Antibody variants against a bacterial YdhG-like domain-containing protein

Our target is a bacterial YdhG-like domain-containing protein, with this sequence: MAELKTQENDANVKKFIHEFANSEQKITDSLILLDLMEKVTGFEPKMWGPSIIGFGKYHYKSERSKQEGDWPLVGFSPRKTAISLYIYSGGANQDDLLNKLGKFKMGKGCIYVKKLSDIDPEILKKMVLSTMDFLQKKYGKLG

We start from this antibody Fv, numbered sequentially along each chain: VH: QITLKESGPTLVKPTQTLTLTCTVSGFSLADYAVHWIRQPPGKALEWLGVILKSGVKYYNAAFMSRLTITKDNSKNQVVLTMNNMDPVDTATYYCARADLGEYAASYWGQGTLVTVSS VL: DIQMTQSPSSLSASVGDRVTITCKASQDIFILLAWYQQKPGKAPKLLIYDAFNRETGVPDRFSGSGYGTDFTFTISSLQPEDIATYFCQQVKSFPITFGQGTKLEIK

In silico complex, binder last:
Amino acid sequence: MAELKTQENDANVKKFIHEFANSEQKITDSLILLDLMEKVTGFEPKMWGPSIIGFGKYHYKSERSKQEGDWPLVGFSPRKTAISLYIYSGGANQDDLLNKLGKFKMGKGCIYVKKLSDIDPEILKKMVLSTMDFLQKKYGKLG
Amino acid sequence: QITLKESGPTLVKPTQTLTLTCTVSGFSLADYAVHWIRQPPGKALEWLGVILKSGVKYYNAAFMSRLTITKDNSKNQVVLTMNNMDPVDTATYYCARADLGEYAASYWGQGTLVTVSS
Amino acid sequence: DIQMTQSPSSLSASVGDRVTITCKASQDIFILLAWYQQKPGKAPKLLIYDAFNRETGVPDRFSGSGYGTDFTFTISSLQPEDIATYFCQQVKSFPITFGQGTKLEIK
Repeated sequence: MAELKTQENDANVKKFIHEFANSEQKITDSLILLDLMEKVTGFEPKMWGPSIIGFGKYHYKSERSKQEGDWPLVGFSPRKTAISLYIYSGGANQDDLLNKLGKFKMGKGCIYVKKLSDIDPEILKKMVLSTMDFLQKKYGKLG
Repeated sequence: QITLKESGPTLVKPTQTLTLTCTVSGFSLADYAVHWIRQPPGKALEWLGVILKSGVKYYNAAFMSRLTITKDNSKNQVVLTMNNMDPVDTATYYCARADLGEYAASYWGQGTLVTVSS
Repeated sequence: DIQMTQSPSSLSASVGDRVTITCKASQDIFILLAWYQQKPGKAPKLLIYDAFNRETGVPDRFSGSGYGTDFTFTISSLQPEDIATYFCQQVKSFPITFGQGTKLEIK
């Protein structure tokens, strides 16, 4: 009974990948990311809005604007121009990992890769774990 | 050349049902989603909903109780049905398409103004 | 729903000026924001997607930046044909929502 709900969520995310991605390479890379992030985080993938695949969640609170809400711990989106990776927390130890990650473009709060083969999967796993550790220390409750 | 064109009535009485047809050319509805968006005169655009290439639909909750989007891939048509029209529903209605990997729309129909009045 | 608030509501500038319009989201939308141009009686035209990517055929005087809740749209050197209303759109959450618009005029 509980396993049906989990399987339907995973099937919905895989259906989204095939619906949204604009190339076979992004589909293949997204399926690899799906498995990698689920295994590393221990959380099942879920859709966050129209286009973000997220793993786990935390509750953020803006210090200035009193804005708050839920956000995934890590995630990705197979966007038109690049795969967006939401794996960067900005902590000091992540700069060392970025130096080893491979070929990417840095965005604000995310990392852009053209293809997953441009980056080292072991460094990617370490960045995911680093982000989870940072968020655990900052917000306490992780889902 | 990618085109979308809205067609249907321009005048509707309150309580009536609006049916608009978006006819597409230059791409297949089997490969792309189509959005419906409206703009009341002088006001912001309002997203109504989307029908995905698979036929899965998402509606804006504000309109969900009276809104239906359907399509016929073989006819290149996407149909908007909105029940129980009210004068506040007066707007220009657009259909639009995004590229894969994006929800921001690169292609818009010219729009059709629908006036709801007695 | 995520509200999108633009500033200013209207703007008057001279040809050649640098023009800046801002858009603020009521919630964090990362980079999932687009900018459109709309001329009277016309459908919107997509200029910028994912906060900073220019749509094909859009002149490089148009640019976007921002992350999270605060976004900026810039015209580096205003041209006469840039008279229009400009508005932002978030695509992070359903329902997809738009800013109220900024009317740009040439003085």

Every structure and every binding outcome we discuss is a computational prediction rather than a measurement.

We begin with heavy L100E, in CDR-H3. In our computational screen, this mutation is predicted to weaken binding. Heavy Leu100 rests against Asn22, in a loop of the target, and the glutamate rests there too, so we have added a charge without finding it a salt bridge. Elsewhere, light Asp28 comes up against the target's Trp71 and light Phe30 against its Ile52, but the backbone of heavy Lys53 loses its hydrogen bond to target Glu19, and light Asn53 loses its bond to target Thr81. Those losses may outweigh the new packing. The starting design remains our template, meaning the best design so far, on which the next variant is built.

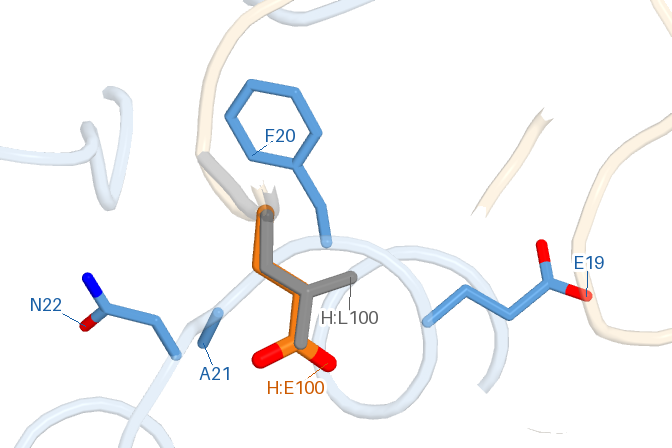
Heavy L100E is shown with the old side chain in gray, the new one in orange, and target residues Glu19, Phe20, Ala21 and Asn22 in blue. Throughout, dashed lines are the polar contacts of just the one model drawn; the text counts only contacts that most of the models share.

One residue along, we have heavy G101E, after which the modelled interface is plausibly far less stable. Heavy Gly101 forms hydrogen bonds, backbone to backbone, with the target's Phe20 and Lys80. Main chains have to come close to bond like that, and glycine, with no side chain, makes the approach easy. With glutamate, the antibody can no longer be placed reliably on the target, so we can only infer that the side chain gets in the way. We keep the glycine.

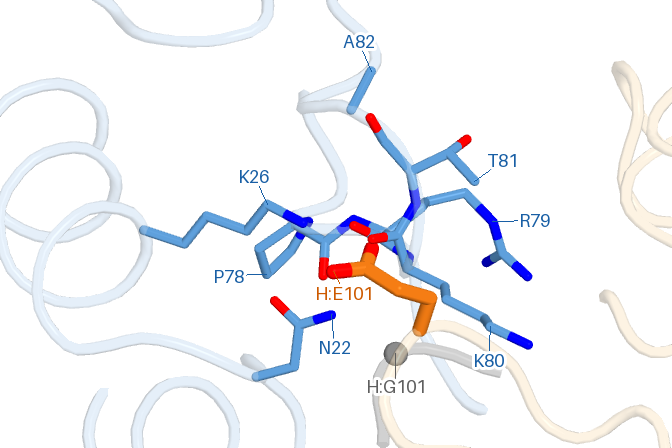
Heavy G101E, laid onto the template's pose, is shown near target residues Asn22, Pro78, Arg79, Lys80 and Thr81.

Now we cross to CDR-L2 for light E55N. Where this mutation is made, the predicted affinity slips. Light Glu55 forms a salt bridge with the target's Lys80, and asparagine, being shorter and neutral, cannot supply that pairing. We have no trustworthy bound structure for the variant, but the missing charge is a reasonable explanation. The template stays as it is.

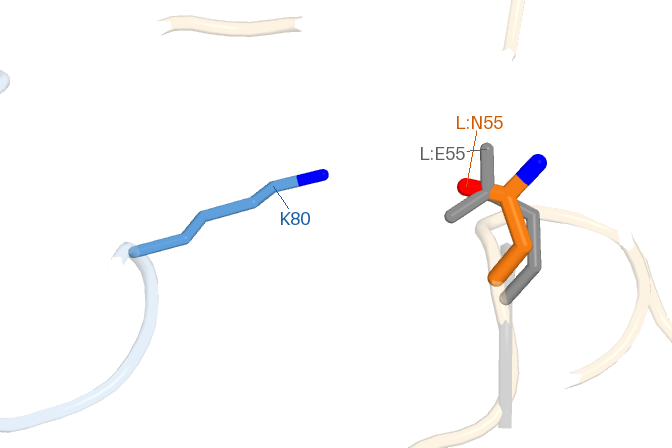
Light E55N is shown beside the target's Lys80.

The variant light I31M, in CDR-L1, behaves in the predictions as an improved binder. The isoleucine lies against the target's Tyr112, whereas the methionine lies against its Tyr86, both of them strand residues. Nearby, light Phe30 picks up a contact with target Ile52, and light Tyr67, in the framework, gains a hydrogen bond to the backbone of target Gly109. Methionine is still hydrophobic, but it is longer, unbranched and more flexible, which may let it settle more comfortably on this aromatic surface. This variant becomes the template.

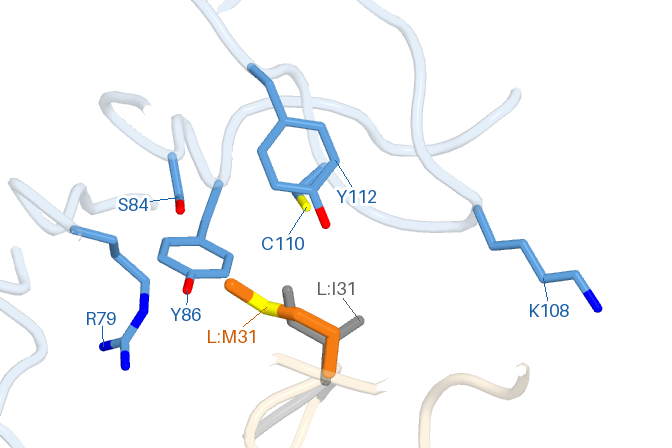
Light I31M is shown among target residues Arg79, Ser84, Tyr86, Lys108, Cys110 and Tyr112.

Next door is light F30A, which likely wins on predicted binding against the new template. Light Phe30 touches the target's Ile52, Trp71 and Tyr86, and the alanine keeps only Trp71. Nothing is gained elsewhere, so the contacts alone don't explain the result. Perhaps the large ring crowds this patch, and a methyl group lets the surfaces meet with less strain. We carry light Ala30 forward along with Met31.

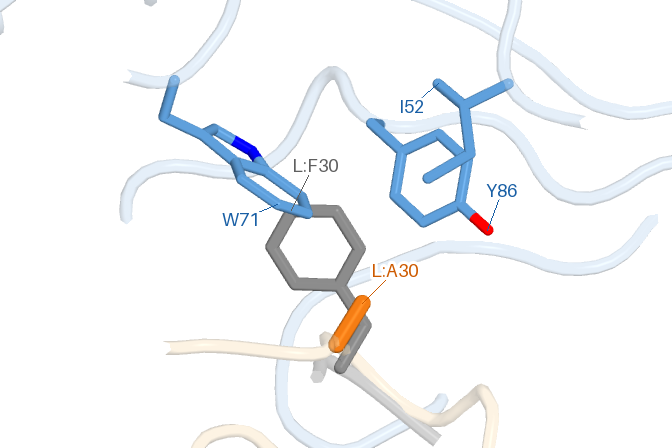
Light F30A is shown with the target's Ile52, Trp71 and Tyr86.

Back in CDR-H3, our screen predicts that heavy E102W weakens binding severely. In the current template, heavy Glu102 only grazes the target's Phe20 and Arg79, although in the starting design it forms a salt bridge with that arginine. The tryptophan variant gives no dependable picture of the complex. A plausible reading is that a bulky ring system does not fit here, and that a negative charge near target Arg79 is useful even when the contact is slight. The glutamate stays.

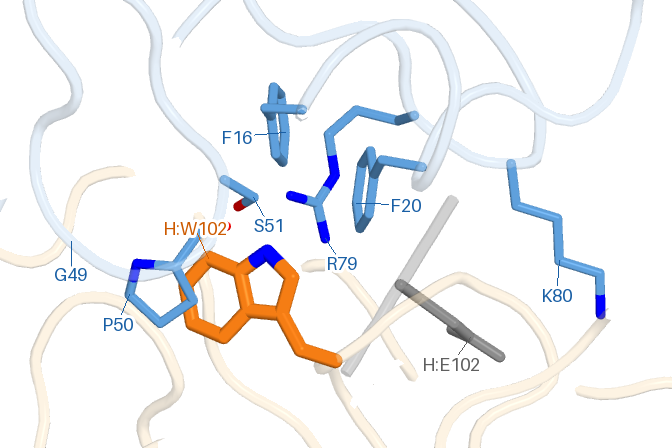
Heavy E102W, laid onto the template's pose, is shown near target residues Phe16, Phe20, Pro50, Arg79 and Lys80.

With heavy G101S, the computed interface is plausibly much less stable. Serine keeps the main-chain hydrogen bond with the target's Phe20. Its hydroxyl also bonds to the target backbone at Phe20, Asn22 and Pro78, and the residue presses against target Phe20, Asn22, Arg79 and Lys80. But the main-chain bond with Lys80 is gone, as is the bond from heavy Lys53 to the backbone of target His18. Notice that a busier set of contacts need not mean a better fit. Even this small side chain seems to disturb the close approach that glycine allows, and we leave the template alone.

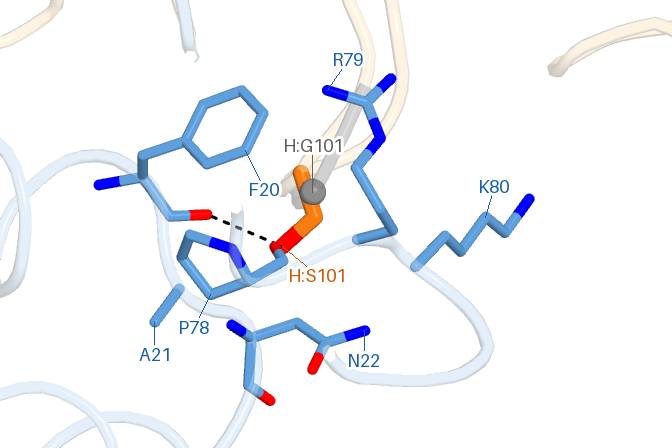
Heavy G101S is shown among target residues Phe20, Ala21, Asn22, Pro78, Arg79 and Lys80.

Let us turn to CDR-L3. Where light F94M is made, the expected affinity is roughly preserved. Light Phe94 sits against Pro50, in a target loop, and methionine takes over the same contact. This suggests that a nonpolar surface is enough here, with or without an aromatic ring. With little to choose between them, the template keeps its phenylalanine.

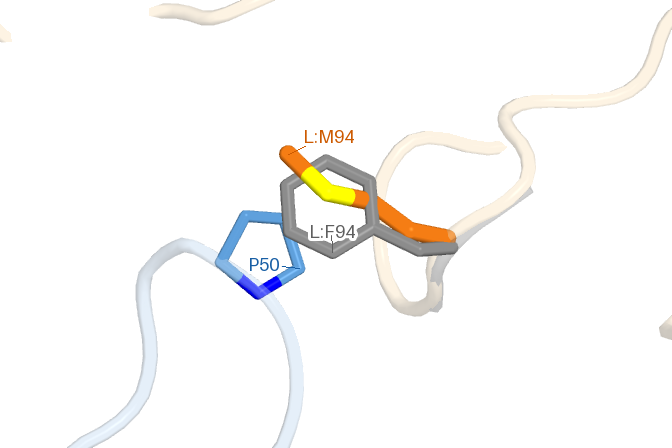
Light F94M is shown beside the target's Pro50.

In the same loop, the variant light I96F is modelled as a better binder. Light Ile96 has no consistent contact with the target, while phenylalanine reaches target Pro50, and aromatic rings generally pack well against proline. The heavy chain responds too: its Tyr103 gains a hydrogen bond to the backbone of that proline and a contact with target Ser51, although heavy Lys53 loses its bond to the backbone of target His18. The larger side chain probably fills a space where both antibody chains meet this loop. Light Phe96 joins the template.

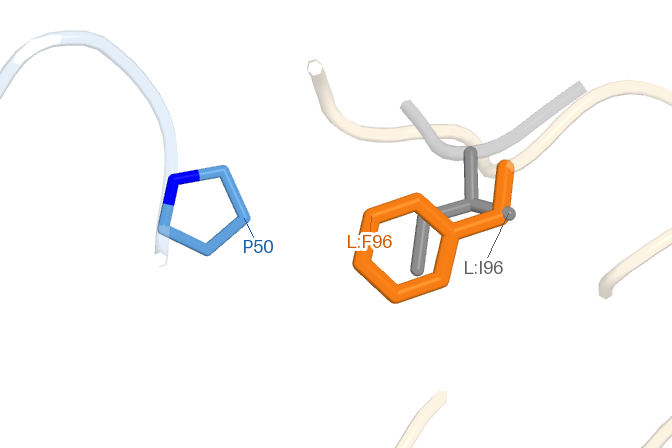
Light I96F is shown next to the target's Pro50.

Against that template, light F52R, in CDR-L2, likely loses on predicted binding, and by a wide margin. Light Phe52 leans on the target's Tyr112, one aromatic residue against another. Arginine replaces the ring with a flexible, positively charged chain, and no convincing bound arrangement emerges. We may suspect the lost packing, and possibly repulsion from the target's nearby Lys105. We retain the phenylalanine.

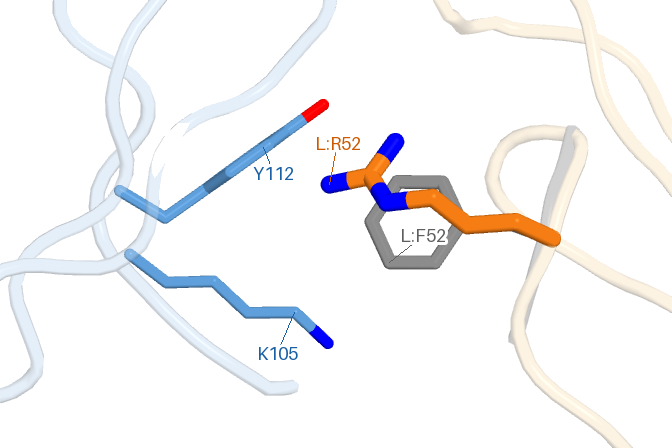
Light F52R, laid onto the template's pose, is shown with the target's Lys105 and Tyr112.

We return to CDR-L3 with light K92W, which our screen predicts to weaken binding. Light Lys92 lies along the target's Trp71. Tryptophan keeps that contact and adds one with target Ile52, so the contacts offer no clear reason for the decline. It may simply be too bulky, which would echo what we saw at light position 30, facing the same patch. The mutation is not carried forward.

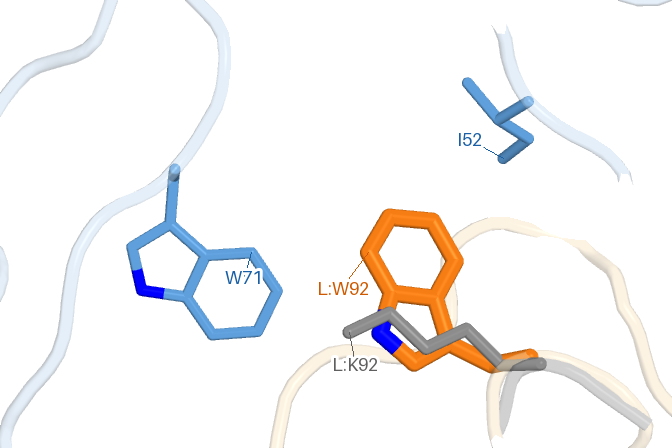
Light K92W is shown with the target's Ile52 and Trp71.

After heavy G101D, in CDR-H3, the predicted interface is plausibly far less stable. The glycine's backbone bonds to target Phe20 and Lys80 are still present in the template, but with aspartate the binding geometry becomes too uncertain to read. Aspartate is shorter than glutamate, yet it also fares badly, as does uncharged serine. That points to a need for space, or for glycine's backbone freedom, more than to a problem of charge alone. The template is unchanged.

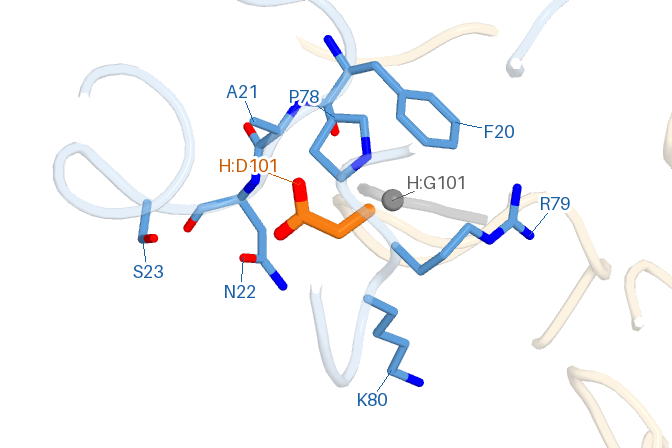
Heavy G101D, laid onto the template's pose, is shown near target residues Phe20, Asn22, Pro78, Arg79 and Lys80.

Over in CDR-H2, where heavy V56E is made, the computed affinity holds about level. Heavy Val56 just brushes Lys15, on a target helix, and glutamate forms a salt bridge with it. Why would a new salt bridge bring no clear gain? At the rim of an interface, water competes for both charges, so pairing them may yield little. We stay with valine.

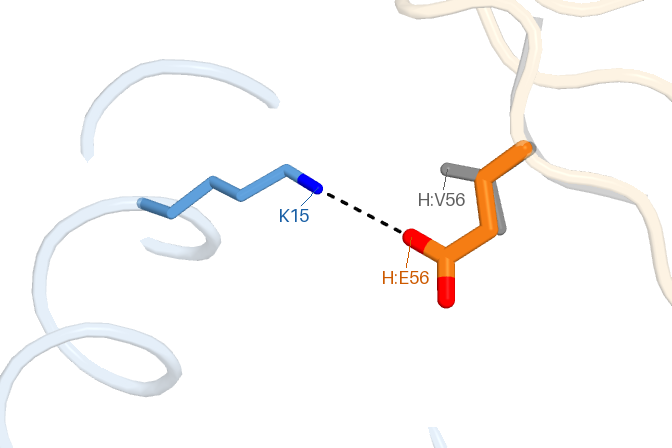
Heavy V56E is shown beside the target's Lys15.

The variant light K92A, in CDR-L3, behaves in the predictions as a binder about equivalent to the template. Alanine gives up the lysine's contact with target Trp71 and only skims target Gly49 and Pro50. Meanwhile, heavy Lys53 regains its hydrogen bond to the backbone of target His18, and the backbone of light Ser26 bonds to target Gln67. Either these gains compensate, or the lysine contributes little to begin with. The template keeps light Lys92.

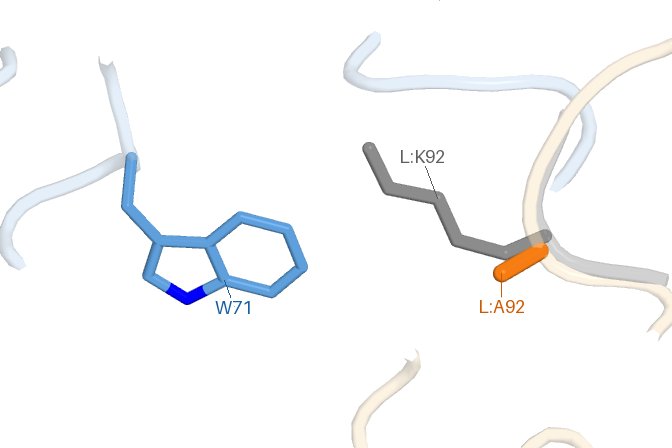
Light K92A is shown next to the target's Trp71.

Against the template, heavy G101M, in CDR-H3, likely loses heavily on predicted binding. Where glycine bonds to the backbone of target Phe20 and Lys80, methionine leaves us without a reliable model of the complex. A hydrophobic side chain thus joins the acidic and small polar ones, which supports the idea that this position has no comfortable room for a side chain. Glycine stays.

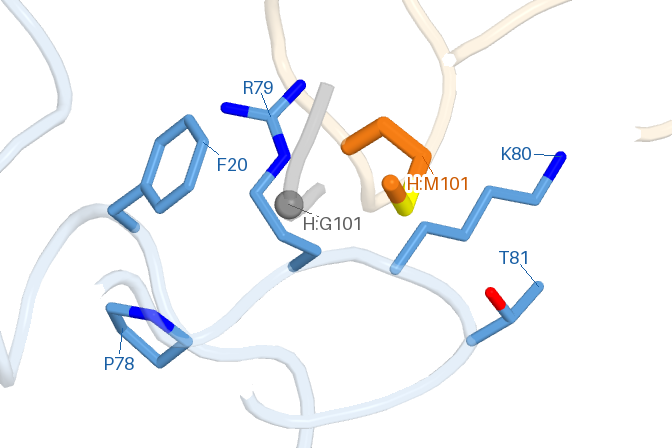
Heavy G101M, laid onto the template's pose, is shown near target residues Phe20, Pro78, Arg79, Lys80 and Thr81.

Our best design overall therefore carries light I31M, F30A and I96F, with the heavy chain unchanged. It is predicted to bind far better than the starting design, and its interface is modelled with confidence. Here is its sequence: VH: QITLKESGPTLVKPTQTLTLTCTVSGFSLADYAVHWIRQPPGKALEWLGVILKSGVKYYNAAFMSRLTITKDNSKNQVVLTMNNMDPVDTATYYCARADLGEYAASYWGQGTLVTVSS VL: DIQMTQSPSSLSASVGDRVTITCKASQDIAMLLAWYQQKPGKAPKLLIYDAFNRETGVPDRFSGSGYGTDFTFTISSLQPEDIATYFCQQVKSFPFTFGQGTKLEIK

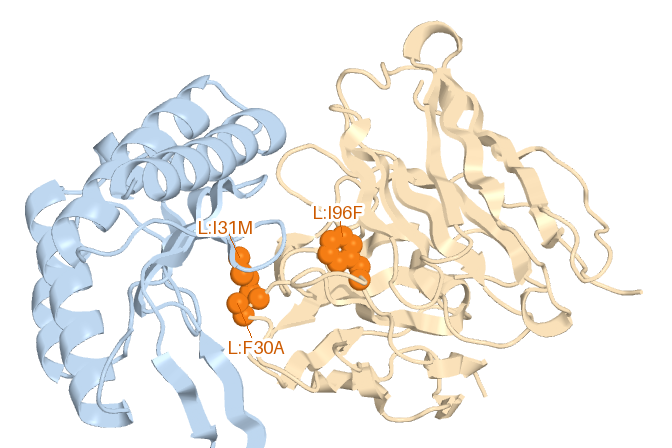
The whole final complex is shown with the target in pale blue, the antibody in pale orange, and the side chains changed by light F30A, I31M and I96F as orange spheres.

So what does this target want from a binder? The predictions most clearly favor glycine at heavy 101, bonded to the backbone of target Phe20 and Lys80. Around it they favor acidic partners for the target's basic residues: heavy Asp99 and light Glu55 pair with Lys80, and heavy Glu102 and light Asp50 with Arg79, though only the glutamates were tested by mutation.

They also favor well-fitted nonpolar packing. The target's Pro50 is met by heavy Tyr103, light Phe96 and light Phe94, where methionine serves about as well. Its Tyr112 is met by the ring of light Phe52 and by the flexible light Met31, which in the final model also touches target Arg79 and Tyr86. Facing target Trp71, less bulk appears to suit, with alanine preferred to phenylalanine at light 30, and lysine or alanine to tryptophan at light 92.

By the same predictions, we should avoid adding a side chain at heavy 101, putting tryptophan at heavy 102, removing the charge at light 55, or exchanging the hydrophobic residues at heavy 100 and light 52 for charged ones. An extra contact is not enough by itself, since what the models appear to reward is a side chain whose size and chemistry match the surface in front of it.